The starting design is an 87-residue minibinder with three helices, set against Cys-tRNA(Pro)/Cys-tRNA(Cys) deacylase. Every complex described here is a model, and every binding outcome is a prediction drawn from those models rather than a measurement.

Target sequence: MAEFKTNVMRMLDKEKVPYTPHTYDHGDGAIDGASVAAKMGQDPARVFKTLVTQGAGKSYFVFVVPVLAELDLKKAAKSVGEKSVAMLHVADINKVTGYVRGGCSPLGMKKAYRTVFDRSALAGASIIVSGGRIGYQIELAPEELIRLARADTADIICG

Starting binder: QIERIFRRYLRRFRPARRKLLRLARRARGGNQYEDFRSPREVIRRFAAYYMRRGAREIRSPAERREFERLFREAARRAFSRRDGEDQ

Backbone model:
């Protein structure tokens, strides 16, 4: 049987980075990170969502945080040296990233954007993020994901 | 020993419930903070998740059943209006 791989999975294969792919049924319309983690029986502390912002200087910045967390905009701005950052409207996600909502991965965006993971990404042996398409996740070592995203880590979530 | 396991996993569930409810309130059209179809079902699934994780640390079938009973009761109280101030 043919195995479908997303562009993100192909990137991981090319880099020879070990990962576990996951698939989930999305016919019920529940594609948000918390709902997916719940239906998959995954630890919500190890499932991360990708949030896209625009800084005061018009540059885009990507923040990767636990699915139950809120991004702290002041901490996020500080982590990237901006005076402020604002959450991008979901309608603009596709134009900026090439992804649709529910399928946004920290890897494989159509442009390289500066990316910061919340420090909690390093608190466990694995991290789960979108595989770049609705219905797909990847699970891998957080150090490898951060390296491939060329990302920094910082404290960027609300307490 | 069972009390320690119970406390450990309940300490994970209760904040997760609170965070989910907060996100549901913020999930208004156009933002990236999730449009939850059924926050109560998501919360119920996380309660079961933490209960199963705790139960796996318990070898005795009798103690496991008691742990599961207690955990379900604590999780049920988390759905109570007394525990979760809706406003």
């Amino acid at each position: 049987m043919a195995e479908f791989k997303t562009n993100v999975m192909r990137m991981l294969d090319k880099e020879k980075v070990p990962y576990t792919p996951h698939t989930y049924d999305h016919g019920d319309g529940a594609i948000d990170g918390a709902s997916v983690a719940a239906k998959m029986g995954q630890d919500p502390a190890r499932v991360f969502k990708t949030l896209v912002t625009q800084g005061a200087g018009k540059s885009y910045f990507v923040f990767v945080v636990p699915v139950l967390a809120e991004l702290d905009l002041k901490k996020a701005a500080k982590s990237v040296g901006e005076k402020s950052v604002a959450m991008l409207h979901v309608a603009d996600i596709n134009k900026v990233t090439g992804y649709v909502r529910g399928g946004c991965s920290p890897l494989g965006m159509k442009k390289a954007y500066r990316t910061v993971f919340d420090r909690s990404a390093l608190a466990g042996a694995s991290i789960i993020v979108s595989g770049g398409r609705i219905g797909y996740q990847i699970e891998l070592a957080p150090e490898e994901l951060i390296r491939l995203a060329r990302a920094d880590t910082a404290d960027i979530i609300c307490g | 020993q069972i009390e320690r396991i119970f406390r450990r996993y309940l300490r994970r569930f209760r904040p997760a419930r609170r965070k989910l409810l907060r996100l549901a309130r913020r999930a208004r059209g156009g933002n990236q903070y999730e449009d939850f179809r059924s926050p109560r079902e998501v919360i119920r699934r996380f309660a079961a998740y933490y209960m199963r994780r705790g139960a796996r640390e318990i070898r005795s079938p009798a103690e496991r059943r008691e742990f599961e009973r207690l955990f379900r009761e604590a999780a049920r109280r988390a759905f109570s209006r007394r525990d979760g101030e809706d406003q």

On the binder's first helix, Lys19, Leu20 and Leu23 gather around target Leu68, while Arg26 forms a salt bridge with target Glu70. The following loop reaches the target's strands, where binder Gln32 lies against Leu51, Met87 and Ile93 and hydrogen-bonds to the backbone of Val52 and Leu88. On the second helix, Val42, Arg45, Phe46 and Tyr49 cover the target's surface from Ser35 to Pro44. Each mutant is compared with the parent, meaning the best design so far.

## Mutant 1: E73R, D83L

With E73R and D83L, predicted affinity increases. Neither binder position, in the third helix and the tail after it, holds a steady target contact before or after. Binder Glu34 also loses its contacts with target Asp32 and Gly33. Removing acidic side chains might suit the acidic parts of the target, but the contacts do not explain the gain. This mutant becomes the parent.

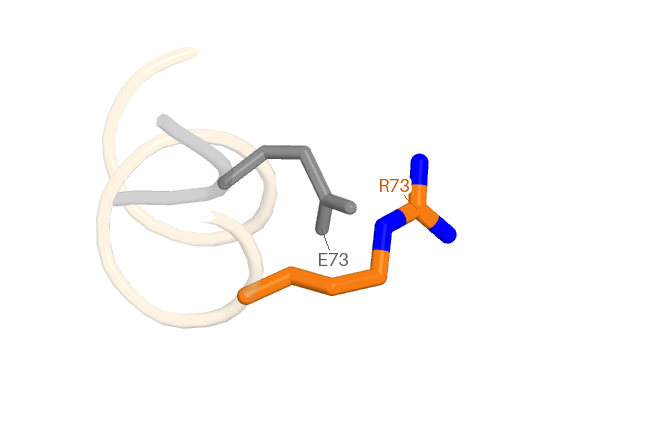
E73R, with the old side chain gray and the new one orange; target residues, blue in these close-ups, are too distant to appear here. Throughout, dashed lines are the polar contacts of just the one model drawn; the text follows the consensus of the predictions, so the two can differ.

## Mutant 2: N31M, Y49Q

Combining N31M and Y49Q makes predicted binding much weaker. Binder Asn31, in the loop, has no steady contact in the parent, whereas Tyr49 on the second helix lies across target Gly41, Gln42 and Asp43. The mutant cannot be placed reliably, so either the lost ring or the new methionine could be responsible. The parent stays.

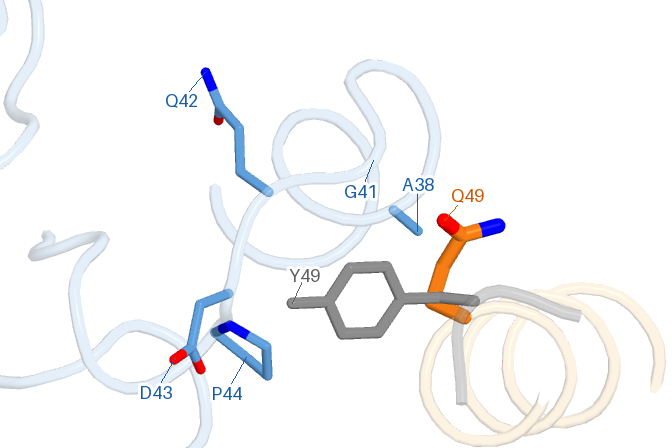
Y49Q laid onto the parent's pose, beside target Gly41, Gln42 and Asp43.

## Mutant 3: Y33D, V42I, Y49T

Y33D, V42I and Y49T together are expected to help. In this parent, binder Tyr33 occupies the hydrophobic patch of target Leu51, Met87 and Ile93. Asp33 instead forms a salt bridge with target Lys49, taking over from binder Glu34, and binder Gln32 regains its contacts with target Leu51, Ile93 and the Val52 backbone.

On the second helix, the larger Ile42 reaches target Ala38 as well as Ser35, while Thr49 keeps only target Gly41. A better-seated loop is a plausible source of the gain, though no single mutation can be credited. All three are carried forward.

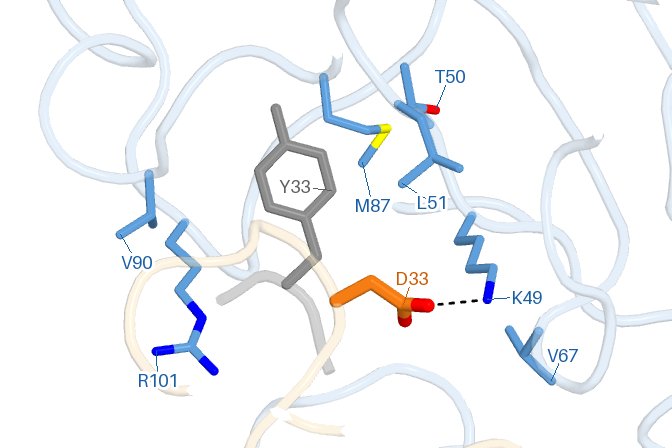
Y33D among target Lys49, Leu51, Met87 and Arg101.

## Mutant 4: Y9Q, K19Q

Y9Q with K19Q leaves predicted affinity about the same. Binder position 9 makes no steady contact with either side chain, and Gln19 rests against target Leu68 as Lys19 does. That contact seems to need the carbon stem of the side chain more than its charge. The parent is retained.

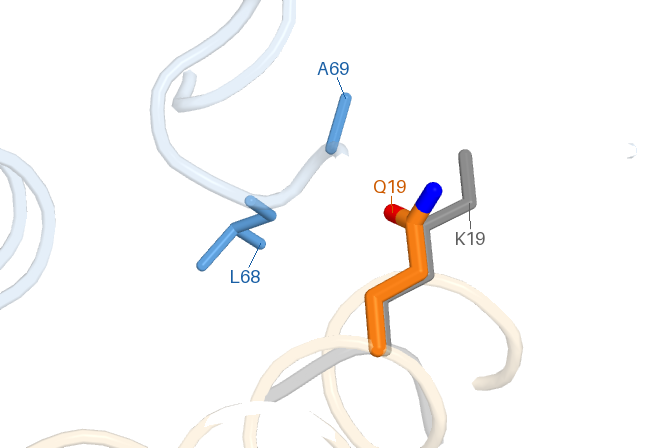
K19Q next to target Leu68 and Ala69.

## Mutant 5: N31G, T49V, R53E

For N31G, T49V and R53E, predicted affinity decreases sharply, and the mutant is dropped. In the parent, binder Asn31 grazes target Val90 and Arg101, Thr49 meets target Gly41, and Arg53 hydrogen-bonds to that glycine's backbone. The mutant's placement is too uncertain to give new contacts. Glycine may loosen the loop, valine lacks threonine's hydroxyl, and glutamate brings negative charge toward target Asp43; any of these could contribute.

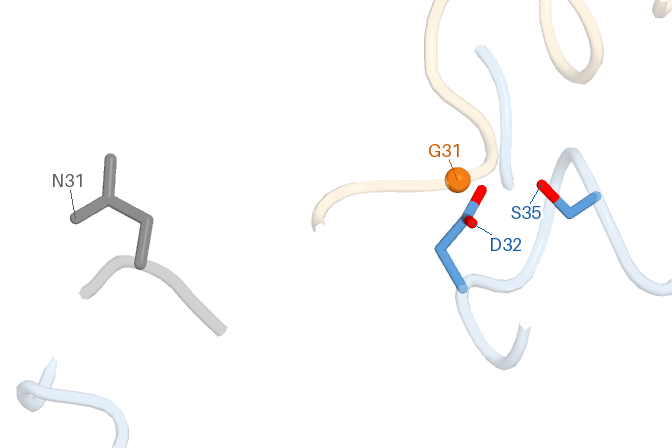
N31G superimposed on the parent's pose, near target Asp32 and Ser35.

## Mutant 6: G30W, F36A, T49N

The set G30W, F36A and T49N is expected to hurt badly. Binder Gly30 makes a backbone-to-backbone hydrogen bond with target Val90, Phe36 covers target Asp32 and Ala34, and Thr49 sits at target Gly41. No dependable binding mode emerges for the mutant. Tryptophan may crowd a close backbone approach and alanine gives up an aromatic surface, but their effects cannot be separated from that of Asn49. None is kept.

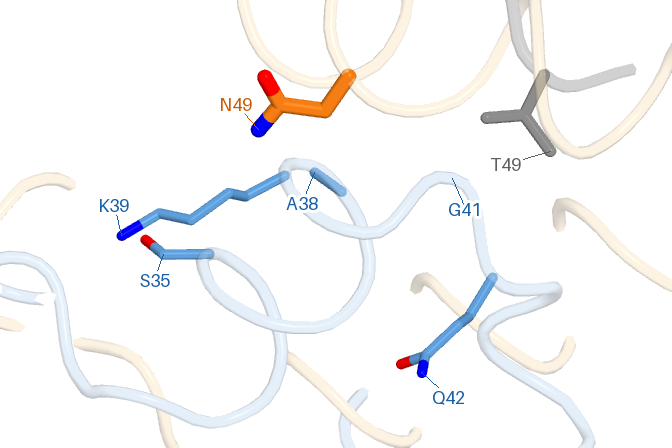
T49N laid onto the parent's pose, with target Ala38, Lys39 and Gly41.

## Mutant 7: R45G, E85D

Predicted binding is far weaker with R45G and E85D. Binder Arg45 lies along target Ala38 and Lys39, while Glu85, in the tail, has no steady partner. Glycine removes that side chain and tends to destabilize helices, making it the likelier cause, although the model finds no trustworthy arrangement to confirm this. The parent stands.

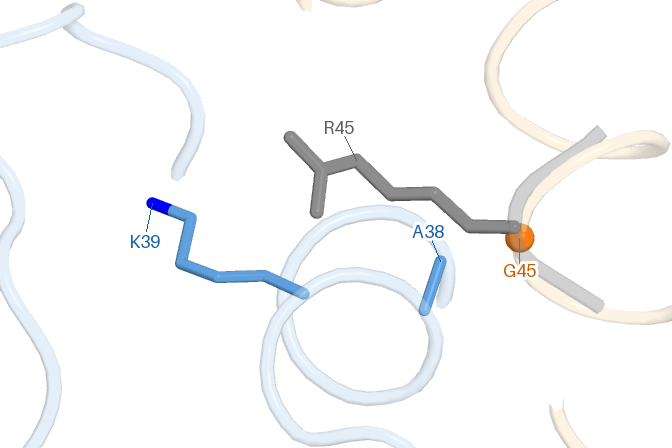
R45G overlaid on the parent's pose, opposite target Ala38 and Lys39.

## Mutant 8: R44A, R45G

Pairing R44A with R45G also decreases predicted affinity greatly. Binder Arg44 has no steady target contact, so the direct loss is again that of Arg45 against target Ala38 and Lys39. The complex is again unresolved. Two similar results sharing R45G suggest that this parent tolerates glycine there poorly, and the mutant is set aside.

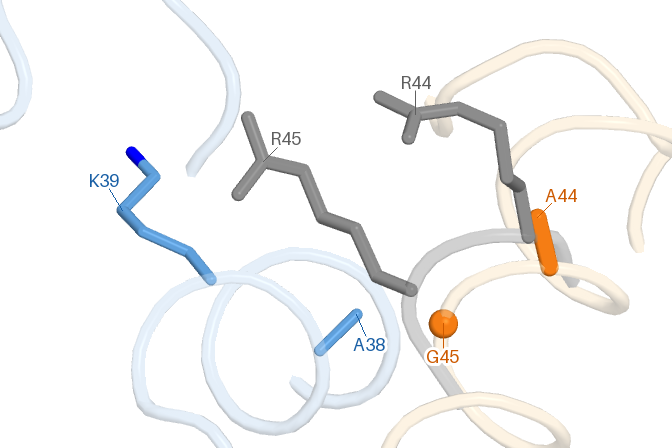
R44A and R45G on the parent's pose, with target Ala38 and Lys39.

## Mutant 9: Q32S, D33W

When Q32S and D33W are introduced, predicted binding becomes much weaker. Binder Gln32 fits against target Leu51, Val52, Met87 and Ile93 and hydrogen-bonds to the Val52 and Leu88 backbone, while Asp33 pairs with target Lys49. Serine is probably too short to reach those backbone groups, and tryptophan cannot form a salt bridge. The mutant has no well-defined position on the target and is discarded.

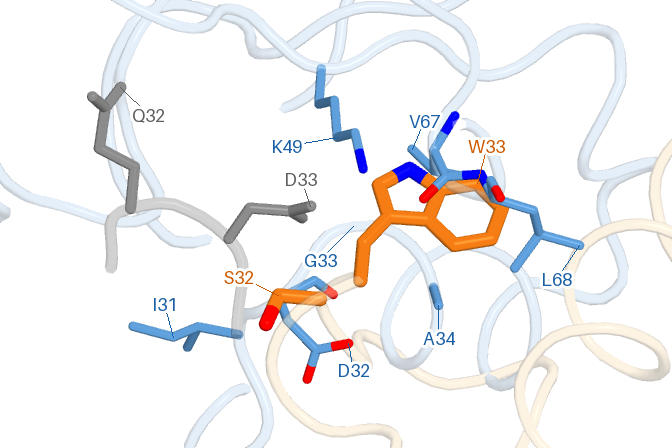
Q32S and D33W laid onto the parent's pose, near target Ala34, Lys49 and Val67.

## Mutant 10: K19Q, R53Q

K19Q and R53Q make little difference to predicted affinity. Binder Gln19 again preserves the contact with target Leu68. Gln53 gives up the arginine's hydrogen bond to target Gly41 and only brushes Asp43, while binder Glu34 picks up a contact with target Asp32. The lost hydrogen bond appears dispensable. The parent is unchanged.

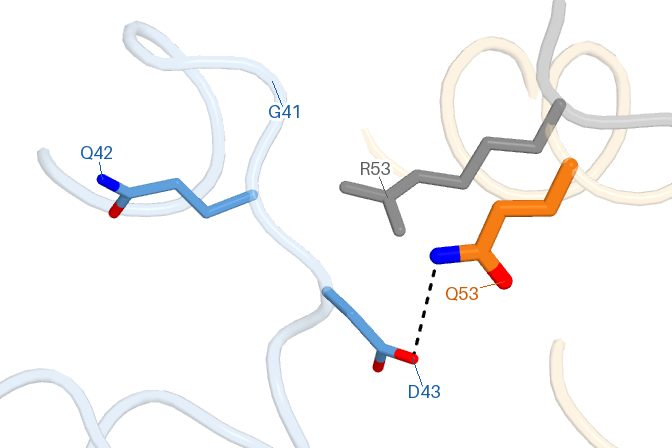
R53Q beside target Gly41, Gln42 and Asp43.

## Mutant 11: L23F, Y50W

L23F plus Y50W is expected to hurt severely. Binder Leu23 fits against target Leu68 and Glu70, and Tyr50 lies on target Asp43 and Pro44, hydrogen-bonding to the aspartate. Both replacements are bulkier, and tryptophan lacks the tyrosine hydroxyl. Crowding or the loss of that bond could account for the result, but the mutant docks too uncertainly to tell. Neither mutation is adopted.

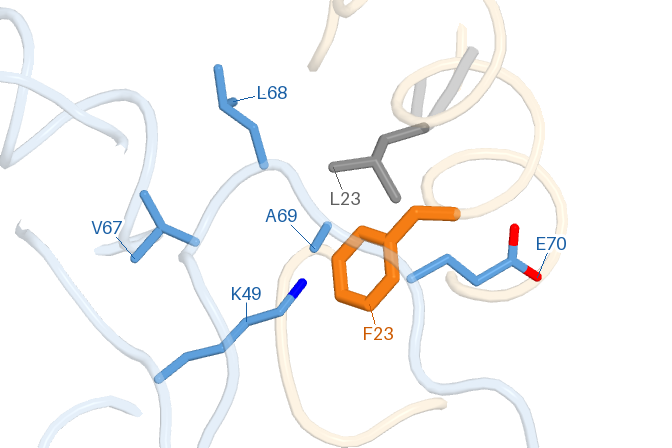
L23F near target Val67, Leu68 and Glu70.

## Mutant 12: A16E, D33K, E34D

A16E, D33K and E34D bring a large decrease in predicted affinity. Binder Ala16 only skims target Pro44 and Leu68; Glu16 makes fuller contact but puts its negative charge close to target Asp43. Lys33 loses the aspartate's salt bridge with target Lys49 and has just a glancing contact with Arg101. Binder Asp34 now pairs with target Lys49, which is apparently not enough to offset the likely electrostatic costs. The parent stays.

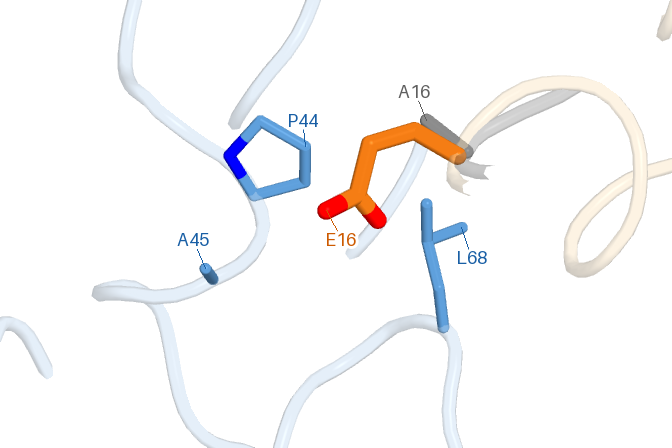
A16E facing target Pro44, Ala45 and Leu68.

## Mutant 13: R26Y, D35Q, F46V

With R26Y, D35Q and F46V, predicted binding is far weaker. The mutations remove salt bridges from binder Arg26 to target Glu70 and from binder Asp35 to target Arg101. They also shrink Phe46, whose ring spans target Ala37, Ala38, Pro44 and Leu68, a hydrophobic area that valine is unlikely to cover. With no reliable model of the complex, the loss cannot be divided among them. The mutant is dropped.

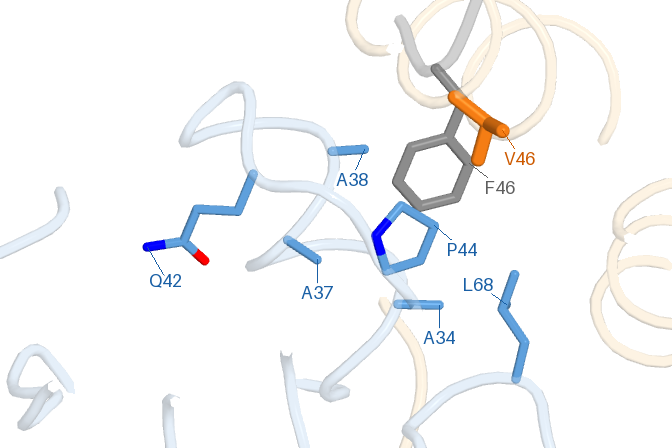
F46V superimposed on the parent's pose, among target Ala37, Ala38, Pro44 and Leu68.

## Mutant 14: P15R, S80A

After P15R and S80A, predicted binding is stronger. Neither binder position, in the first and third helices respectively, touches the target steadily before or after, so contacts offer no explanation. Arginine and alanine generally favor helices more than proline and serine do, and may steady the fold. This mutant becomes the parent.

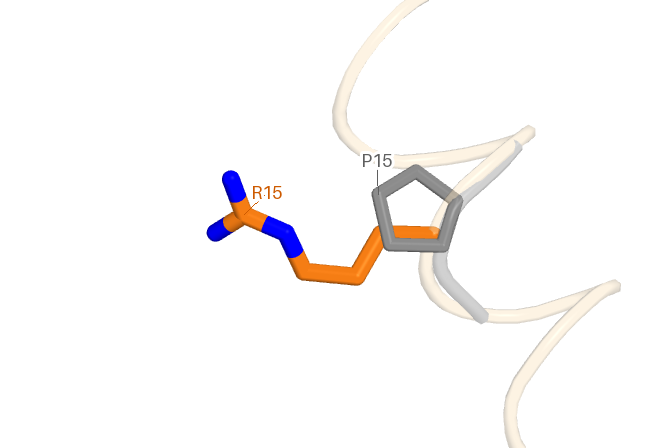
P15R, with no target residue near enough to be drawn.

## Mutant 15: R37P, R45G, R53Q

R37P, R45G and R53Q leave predicted affinity essentially level. Binder Arg37 touches target Gly29 and hydrogen-bonds to the Asp28 backbone, whereas Pro37 rests on target Ala30. Gly45 retains only a faint contact with target Ala38, and position 53 remains marginal.

The tolerance of R45G contrasts with mutants 7 and 8, so the Arg45 contacts are not always required. The newer parent or the accompanying mutations may make the difference. The parent is retained.

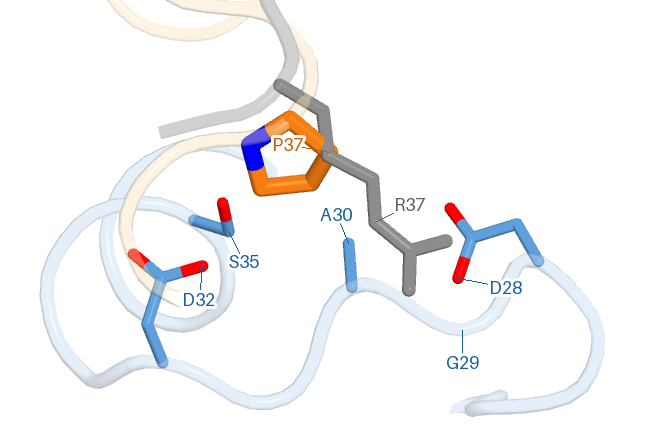
R37P beside target Asp28, Gly29 and Ala30.

## Mutant 16: K19I, L20R

Making K19I and L20R decreases predicted affinity steeply. Both binder positions contact target Leu68 in the parent, and the mutant has no credible placement. Since position 19 accepts glutamine, suspicion falls on the charge that Arg20 brings to a hydrophobic contact, though the branched Ile19 may also fit poorly. Neither is carried forward.

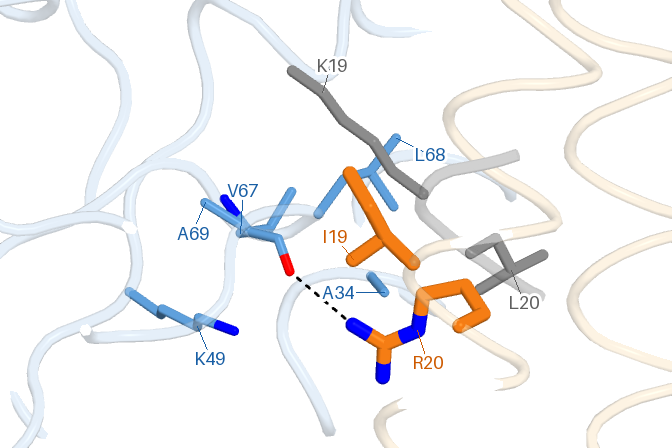
K19I and L20R laid onto the parent's pose, around target Val67, Leu68 and Ala69.

## Mutant 17: R37P, R53Q

R37P with R53Q is expected neither to help nor to hurt. Binder Pro37 again trades target Asp28 and Gly29 for Ala30, and Gln53 lightly touches target Asp43. This is mutant 15 with Arg45 restored, and the similar outcome suggests that Arg45 adds little in this background. The parent stays.

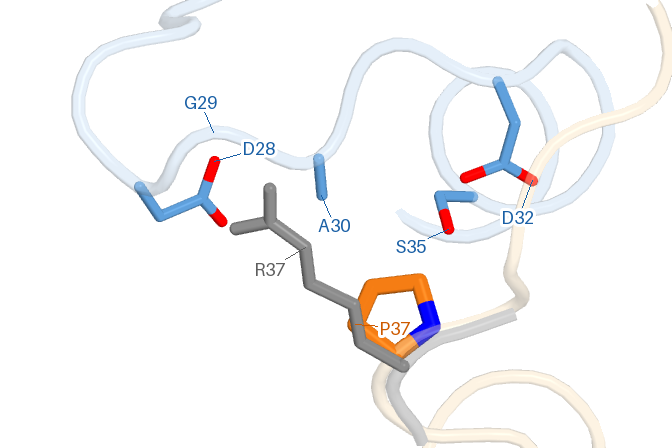
R37P with target Asp28, Gly29, Ala30 and Asp32.

## The resulting design

Mutant 14 is the best overall, carrying P15R, Y33D, V42I, Y49T, E73R, S80A and D83L. Its predicted binding is far stronger than that of the starting design, and its interface is modeled with confidence.

Final binder: QIERIFRRYLRRFRRARRKLLRLARRARGGNQDEDFRSPREIIRRFAATYMRRGAREIRSPAERREFERLFRRAARRAFARRLGEDQ

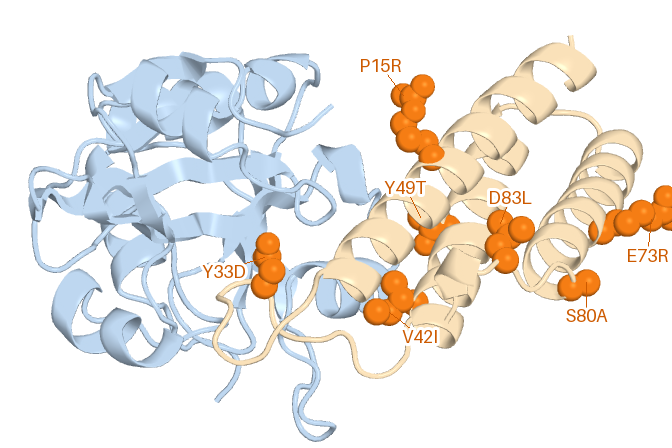
The final complex, with the target pale blue, the binder pale orange and side chains that differ from the start as orange spheres.

## What the predictions favor

The predictions favor hydrophobic cover for target Leu68 and the Ala37, Ala38 and Pro44 surface, supplied by binder Leu20, Leu23, Ile42 and the ring of Phe46. In the loop, they favor Gly30 close to the target Val90 backbone, Phe36 over target Ala34, and a glutamine at 32 long enough to hydrogen-bond to the backbone of target Val52 and Leu88.

Complementary polar groups surround these contacts: binder Arg26 meets target Glu70, Asp33 meets target Lys49, Glu34 meets target Arg101, and Tyr50 hydrogen-bonds to target Asp43. Threonine is the best-supported choice at binder position 49. Positions 19, 37 and 53 allow some substitution, while tolerance of glycine at 45 depends on context. Helix-favoring residues and fewer acidic side chains away from the interface also accompany predicted gains.

The models argue against negative charge near target Asp43, positive charge at binder positions 20 or 33, more bulk at 23, 30 or 50, and smaller side chains at 32, 36 or 46. Each of these cautions is inferred from mutants carrying several mutations, so the individual costs remain uncertain.